# Designing a minibinder against 4a-hydroxytetrahydrobiopterin dehydratase

A histidine, able both to pack with its ring and to form hydrogen bonds, stands out on a mostly helical patch of 4a-hydroxytetrahydrobiopterin dehydratase from Hyphomicrobiales. That patch is the target site for a 90-residue minibinder. All structures and outcomes here are computed predictions, and none has been tested in the lab.

Target sequence: MAETRHFSDHDATAEAKTRLPQWHVEDGYLCRSYKTKNFAKSLLAANAIGHFAEAADHHPDLTVKYGKLDVALRTHDVDSLTEKDFALAEKIEGLMG

Starting binder: NPLSPEEQRKKDTRLALLADFAFGAAKAQFLAQNGMKAPIDFDVVYPMARNIFRMALDIMGVPATEEEVQRFFDEGNREFIERELALARQ

This is the structural model for those sequences.
Amino acid sequence: MAETRHFSDHDATAEAKTRLPQWHVEDGYLCRSYKTKNFAKSLLAANAIGHFAEAADHHPDLTVKYGKLDVALRTHDVDSLTEKDFALAEKIEGLMG
Amino acid sequence: NPLSPEEQRKKDTRLALLADFAFGAAKAQFLAQNGMKAPIDFDVVYPMARNIFRMALDIMGVPATEEEVQRFFDEGNREFIERELALARQ
Repeated sequence: MAETRHFSDHDATAEAKTRLPQWHVEDGYLCRSYKTKNFAKSLLAANAIGHFAEAADHHPDLTVKYGKLDVALRTHDVDSLTEKDFALAEKIEGLMG
Repeated sequence: NPLSPEEQRKKDTRLALLADFAFGAAKAQFLAQNGMKAPIDFDVVYPMARNIFRMALDIMGVPATEEEVQRFFDEGNREFIERELALARQ
């Protein structure tokens, strides 16, 4: 059964403008970059996001850099953005925003 | 000036998310040390989670008063957190 709403790229872009104005859709991914000022913050944030991802059973691509954390979300099993991507992005924004 | 209601809500959300992470990390550490099927010992996990939470606040640059830290780790909240960890273990 379908567990969640699927979004076209146009619909996802409109959804992000409303729910997550600092996020954007790029190449079918819901994306955000955070300036973290050092590696310790990037790594701790990634660990916290990993904890949230395990609890949601939905996992982002994370790139941990000195002073920067990049987040990209997509629901790969349906090759689309879904409500799961937006819900997790909102939790990440609550942590980082 | 005190925080606006919106600013306070954002801070409370960030504190709650960091506390949730801290309890998850402490639980994971306990299980790694004692076995994945070990019954959770909250007398061990609670102080571990509190220490992880304080470290996380420092690293994330989130100021919190002692009263705000205690809100997640006093006796009443311990019962709530123990229920959440027990449910999440299933």

At the start, the binder's first helix meets that histidine, His51, with Asp20 and Phe21, while its Arg14, Leu17 and Leu18 gather around target Leu95. The second helix sets Ala56, Ile59 and Met60 against target Leu44. Every mutation is in the binder, and each variant is built from and compared with the best design so far, called the reference.

1. How does predicted affinity change with Thr13 to Ile and Phe21 to Asp? It falls sharply, and the binder can no longer be placed with confidence. Thr13 only grazes target Gly94, whereas Phe21 lies against target Asn47, Ala48 and His51. Trading that ring for a small charged group is the likelier cause, though the two mutations are not tested apart.

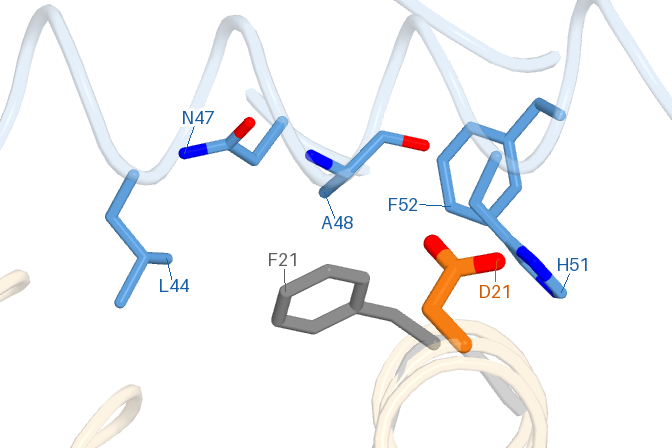
Phe21 to Asp overlaid on the reference pose near target Asn47, Ala48 and His51, with the old side chain gray, the new one orange and target residues blue. The close-ups each come from a single predicted structure, whose polar contacts are dashed; some don't hold up in repeat predictions, and the text doesn't count them.

2. Would you keep Ala28 to Gln or drop it? Keep it: predicted binding improves, and this becomes the reference. Neither side chain at this first-helix position holds a steady contact with the target at this stage, so the contacts do not explain the gain.

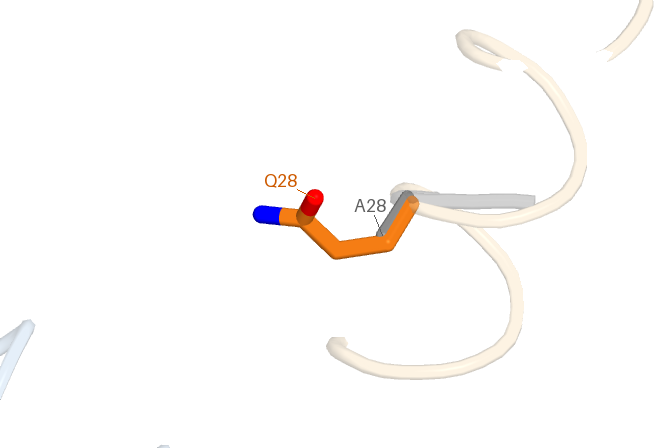
Ala28 to Gln, with no target residue near enough to draw.

3. Is Ala56 to Leu affinity-enhancing, affinity-reducing or neutral? It is predicted to be strongly affinity-reducing. Both side chains touch target Leu44, but binder Ile59 loses target Ala40 and binder Met60 loses target Leu95, even as binder Asp20 gains target Phe52. The larger leucine may wedge the second helix out of its close fit.

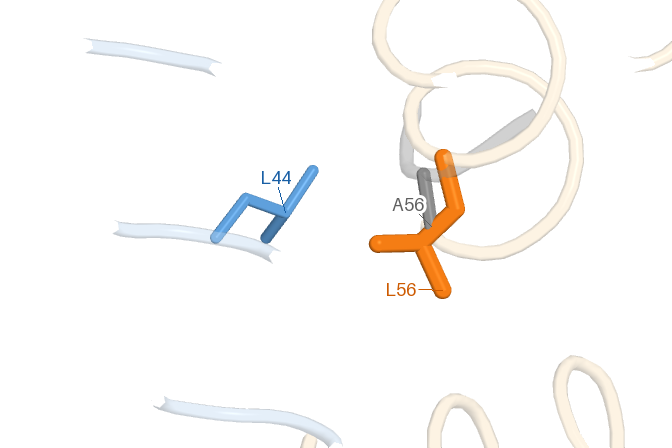
Ala56 to Leu beside target Leu44.

4. What is the expected effect of Asp20 to Glu with Met36 to Gln? They are expected to enhance binding, and both are carried forward. Asp20 hydrogen-bonds to target His51, while the longer Glu20 instead rests against target Phe52 and forms a salt bridge with target Lys91. Binder Thr13 also settles onto target Gly94. Position 36, in a loop, has no steady contact either way, but its share of the gain cannot be separated out.

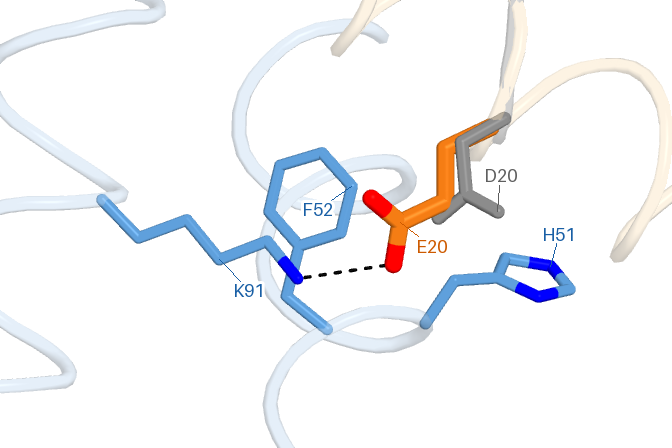
Asp20 to Glu with target His51, Phe52 and Lys91.

5. How would binding shift if the binder took on Val44 to Glu and Pro47 to Asn? It is predicted to strengthen, making this the new reference. Neither second-helix position steadily touches the target, before or after. Elsewhere, binder Ala25 gains target His51 and binder Phe21 loses target Leu44. Proline often strains a helix, so replacing it may help indirectly, but neither mutation can claim the credit alone.

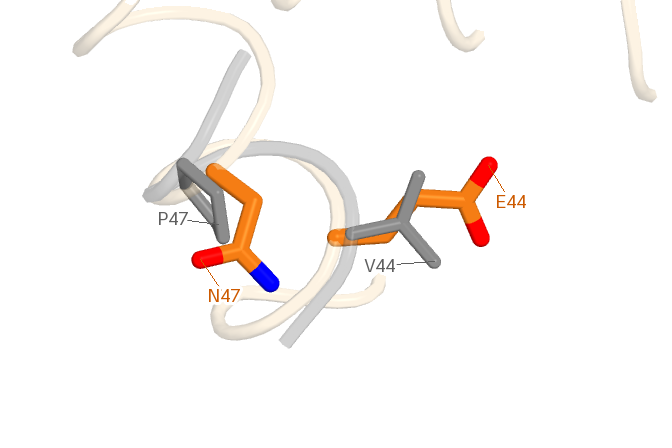
Val44 to Glu and Pro47 to Asn, with no target residue near enough to draw.

6. What happens to predicted affinity with Ile59 to Phe? It falls steeply. Isoleucine fits against target Ala40, Lys41 and Leu44, and the ring gives up Lys41. Binder Ala56 also loses target Leu44, while Ala25 and Gln28, both touching target His51 in the current reference, let go of it. The bulky ring probably disturbs how both helices sit.

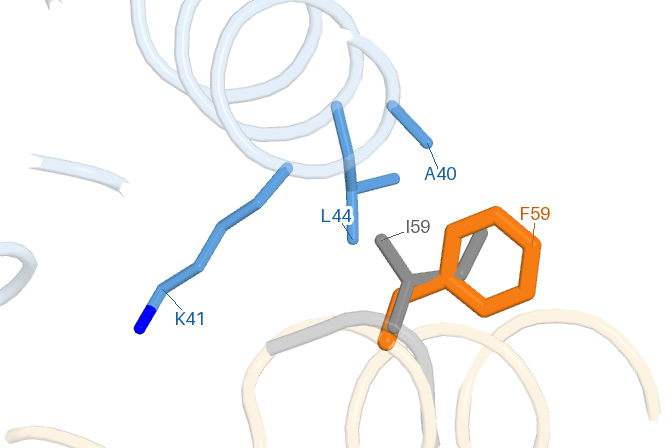
Ile59 to Phe with target Ala40, Lys41 and Leu44.

7. Is a variant with Glu20 to Arg and Phe21 to Gly worth keeping? Drop it: predicted binding suffers badly, and no reliable arrangement of the complex emerges. Arginine reverses the charge that pairs with target Lys91, and glycine removes the ring covering target Asn47, Ala48, His51 and Phe52. Either change could be responsible.

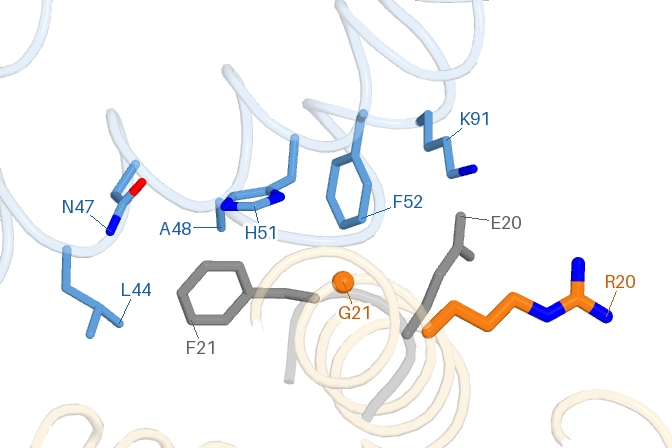
Glu20 to Arg and Phe21 to Gly overlaid on the reference pose near target Ala48, His51, Phe52 and Lys91.

8. How would you classify the effect of Leu17 to Gly on affinity? It is modelled as strongly affinity-reducing. Leucine nestles among target Phe52, Lys91, Gly94 and Leu95, while glycine only brushes Phe52 and Leu95. As a single mutation, this shows that Leu17 matters, probably because it both fills a hydrophobic space and supports the helix better than glycine does.

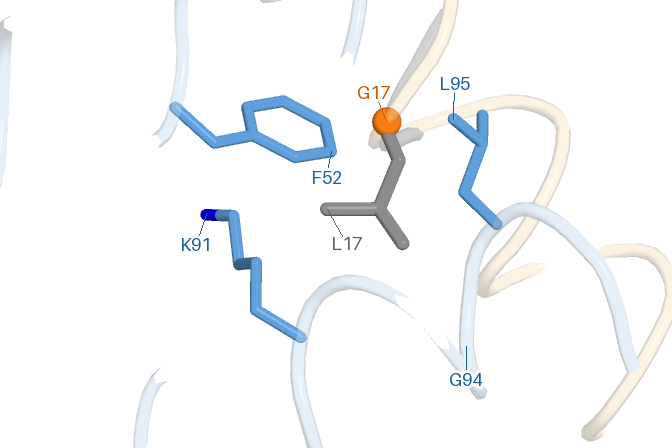
Leu17 to Gly among target Phe52, Lys91, Gly94 and Leu95.

9. What should we expect from Leu18 to Trp with Gln28 to Met? They are expected to diminish binding greatly. Leucine touches target Leu95; tryptophan adds target Leu44, Ala48 and a hydrogen bond to the Leu95 backbone. However, binder Arg14 loses its own bond to that backbone, the Glu20 salt bridge breaks, and Met28 lacks glutamine's contact with target His51. The new contacts may come at the expense of more useful ones, though the blame cannot be divided.

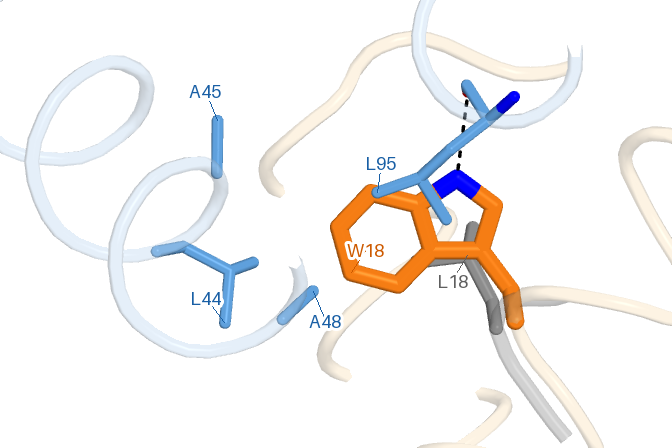
Leu18 to Trp with target Leu44, Ala45, Ala48 and Leu95.

10. How would binding respond to Glu20 to Lys and Met60 to Trp? It is predicted to weaken a great deal. Tryptophan keeps methionine's contacts with target Lys41, Leu44 and Met96, and adds Ala45 and Leu95. Lys20 still touches target Phe52, but puts a positive charge beside target Lys91. Repulsion is a plausible cause, and tryptophan's bulk may contribute.

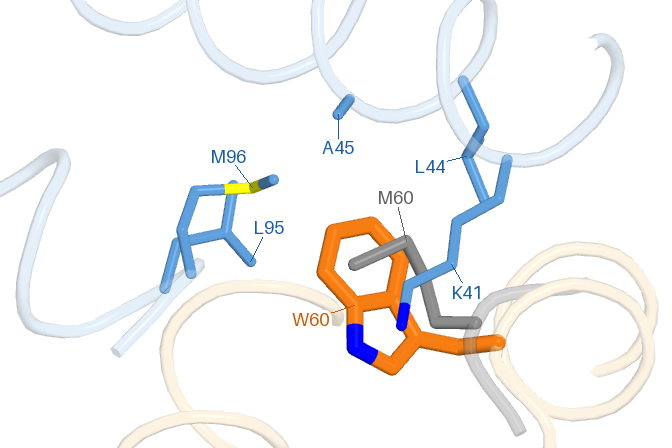
Met60 to Trp with target Lys41, Leu44, Ala45, Leu95 and Met96.

11. Where does predicted affinity go with Leu18 to Glu and Ile59 to Tyr? It falls far, leaving the binder's placement uncertain. Glutamate brings a charge to where leucine meets target Leu95, and tyrosine brings a ring to where isoleucine meets target Ala40, Lys41 and Leu44. Both look ill suited, and the second echoes the phenylalanine of variant 6.

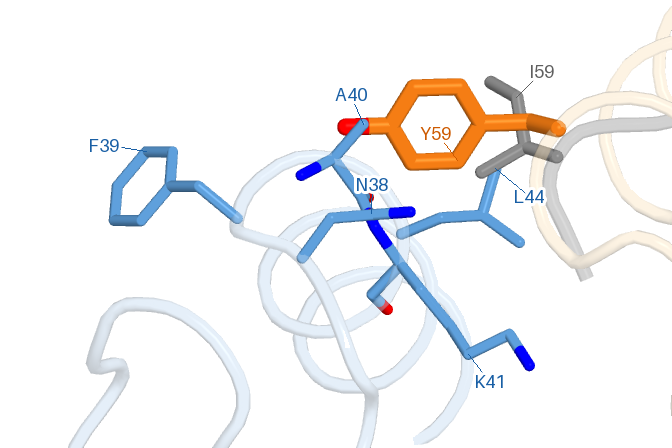
Ile59 to Tyr overlaid on the reference pose near target Ala40, Lys41 and Leu44.

12. Would you keep or drop Arg14 to Gln with Leu17 to Pro? Drop them: modelled binding is far worse, with no dependable pose. In the reference, Arg14 hydrogen-bonds to the backbone of target Leu95 and Gly97, which the shorter glutamine may not reach. Proline probably both distorts the first helix and forfeits leucine's fit between target Phe52 and Leu95.

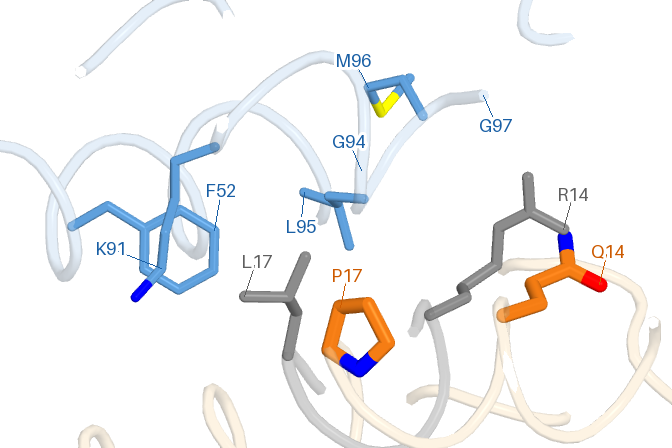
Arg14 to Gln and Leu17 to Pro near target Phe52, Leu95 and Gly97.

13. Do Leu17 to Gln and Ile59 to Asp enhance affinity, reduce it or leave it alone? They sharply reduce predicted affinity, and the binder finds no convincing position. Polar groups replace the hydrophobic side chains facing target Phe52 and Leu95 on one side and target Leu44 on the other. Burying such groups without partners is costly, so both helices may lose their grip.

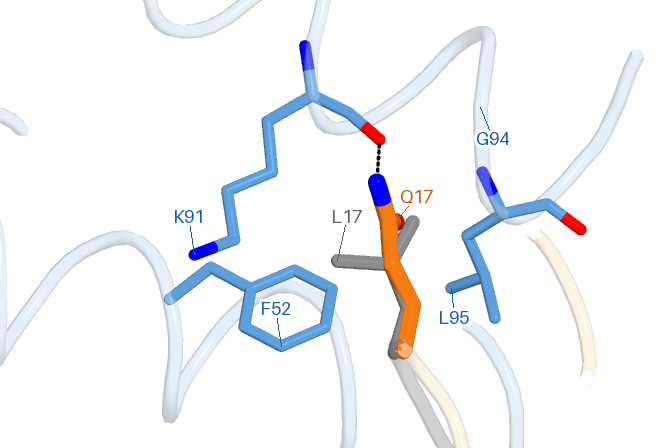
Leu17 to Gln with target Phe52, Lys91, Gly94 and Leu95.

14. What is the expected effect of Glu20 to Asp with Phe73 to Leu? Binding is expected to stay about the same, and the reference stands. Asp20 exchanges target Phe52 and the Lys91 salt bridge for its original hydrogen bonds to target His51. Position 73, in the third helix, has no steady target contact either way. Both acids seem workable at position 20, which cautions against crediting variant 4 to the salt bridge alone.

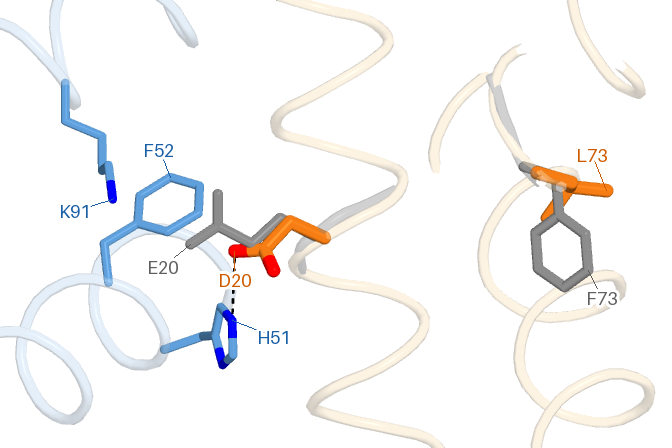
Glu20 to Asp and Phe73 to Leu, with target His51, Phe52 and Lys91.

15. How would binding shift if the current reference took on Ala56 to Leu? It is again predicted to weaken greatly. Leucine retains alanine's contact with target Leu44, but the Glu20 salt bridge disappears, and binder Ala25 and Gln28 part from target His51. The same outcome in two backgrounds suggests there is little room here.

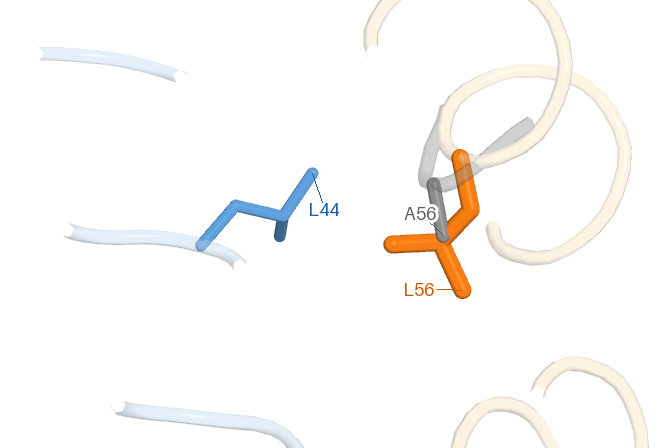
Ala56 to Leu next to target Leu44.

16. How does predicted affinity respond to Thr13 to Arg and Phe21 to Ser? It drops steeply. Threonine rests on target Gly94, whereas arginine only skims Glu90, Lys91 and Gly94. Serine keeps the ring's contacts with target Ala48 and Phe52 but misses Asn47 and His51. Every replacement of Phe21 fares badly, which points to the ring, although each comes with a second mutation.

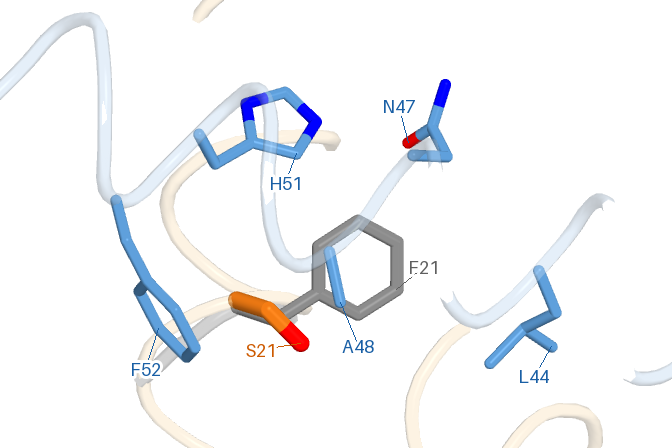
Phe21 to Ser with target Asn47, Ala48, His51 and Phe52.

17. Should Glu20 to Pro be kept or dropped? Drop it: predicted binding suffers heavily. Proline holds neither target Phe52 nor Lys91. Further along the helix, Phe21 loses target Phe52, and Ala25 and Gln28 lose target His51. These wider losses suggest that proline bends the helix as well as removing the charge.

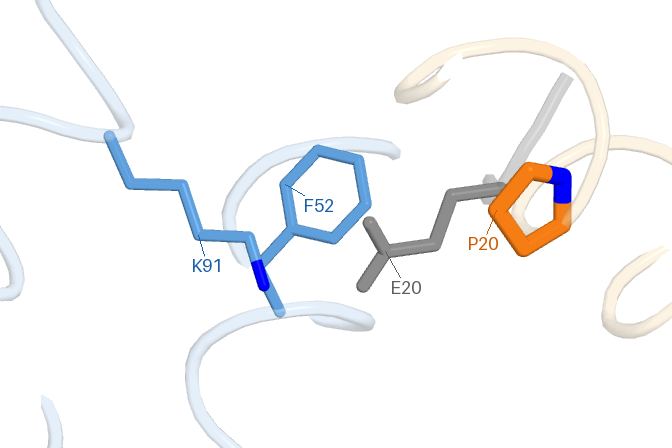
Glu20 to Pro with target Phe52 and Lys91.

The best design overall is variant 5, predicted to bind far better than the start. It carries Asp20 to Glu, Ala28 to Gln, Met36 to Gln, Val44 to Glu and Pro47 to Asn.

Final binder: NPLSPEEQRKKDTRLALLAEFAFGAAKQQFLAQNGQKAPIDFDEVYNMARNIFRMALDIMGVPATEEEVQRFFDEGNREFIERELALARQ

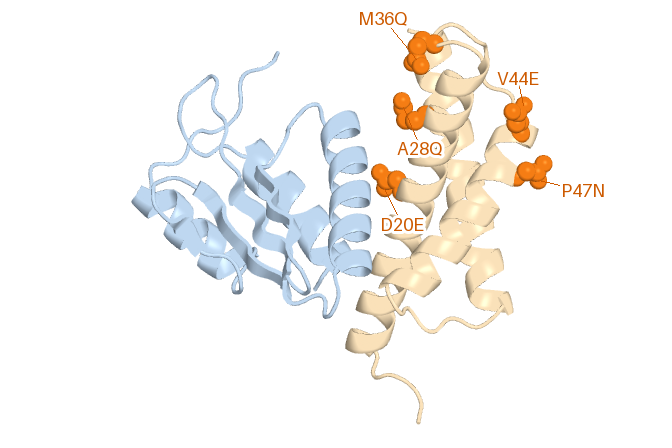
The final complex, with the target pale blue, the binder pale orange and side chains that differ from the start as orange spheres.

Against this target, the predictions favor a snug hydrophobic face spread over two binder helices. On the first, Leu17 fills the space between target Phe52 and Leu95, with the clearest evidence behind it. Paired mutations also support an aromatic Phe21 by target His51 and a medium-sized, nonpolar Leu18. On the second, the predictions favor a small Ala56, a branched aliphatic Ile59 and, less certainly, a flexible Met60 around target Leu44.

At the edges, they favor an acid at position 20, either Glu toward target Lys91 or Asp toward target His51, and the best design retains Arg14 to reach the backbone at the target's C-terminus. Polar mutations outside the contact face appear in every improvement, so such positions deserve attention too. The predictions argue against extra bulk at positions 56 and 59, tiny or polar replacements for the hydrophobic anchors, a positive charge at position 20, and proline or glycine in the contacting stretch of the first helix.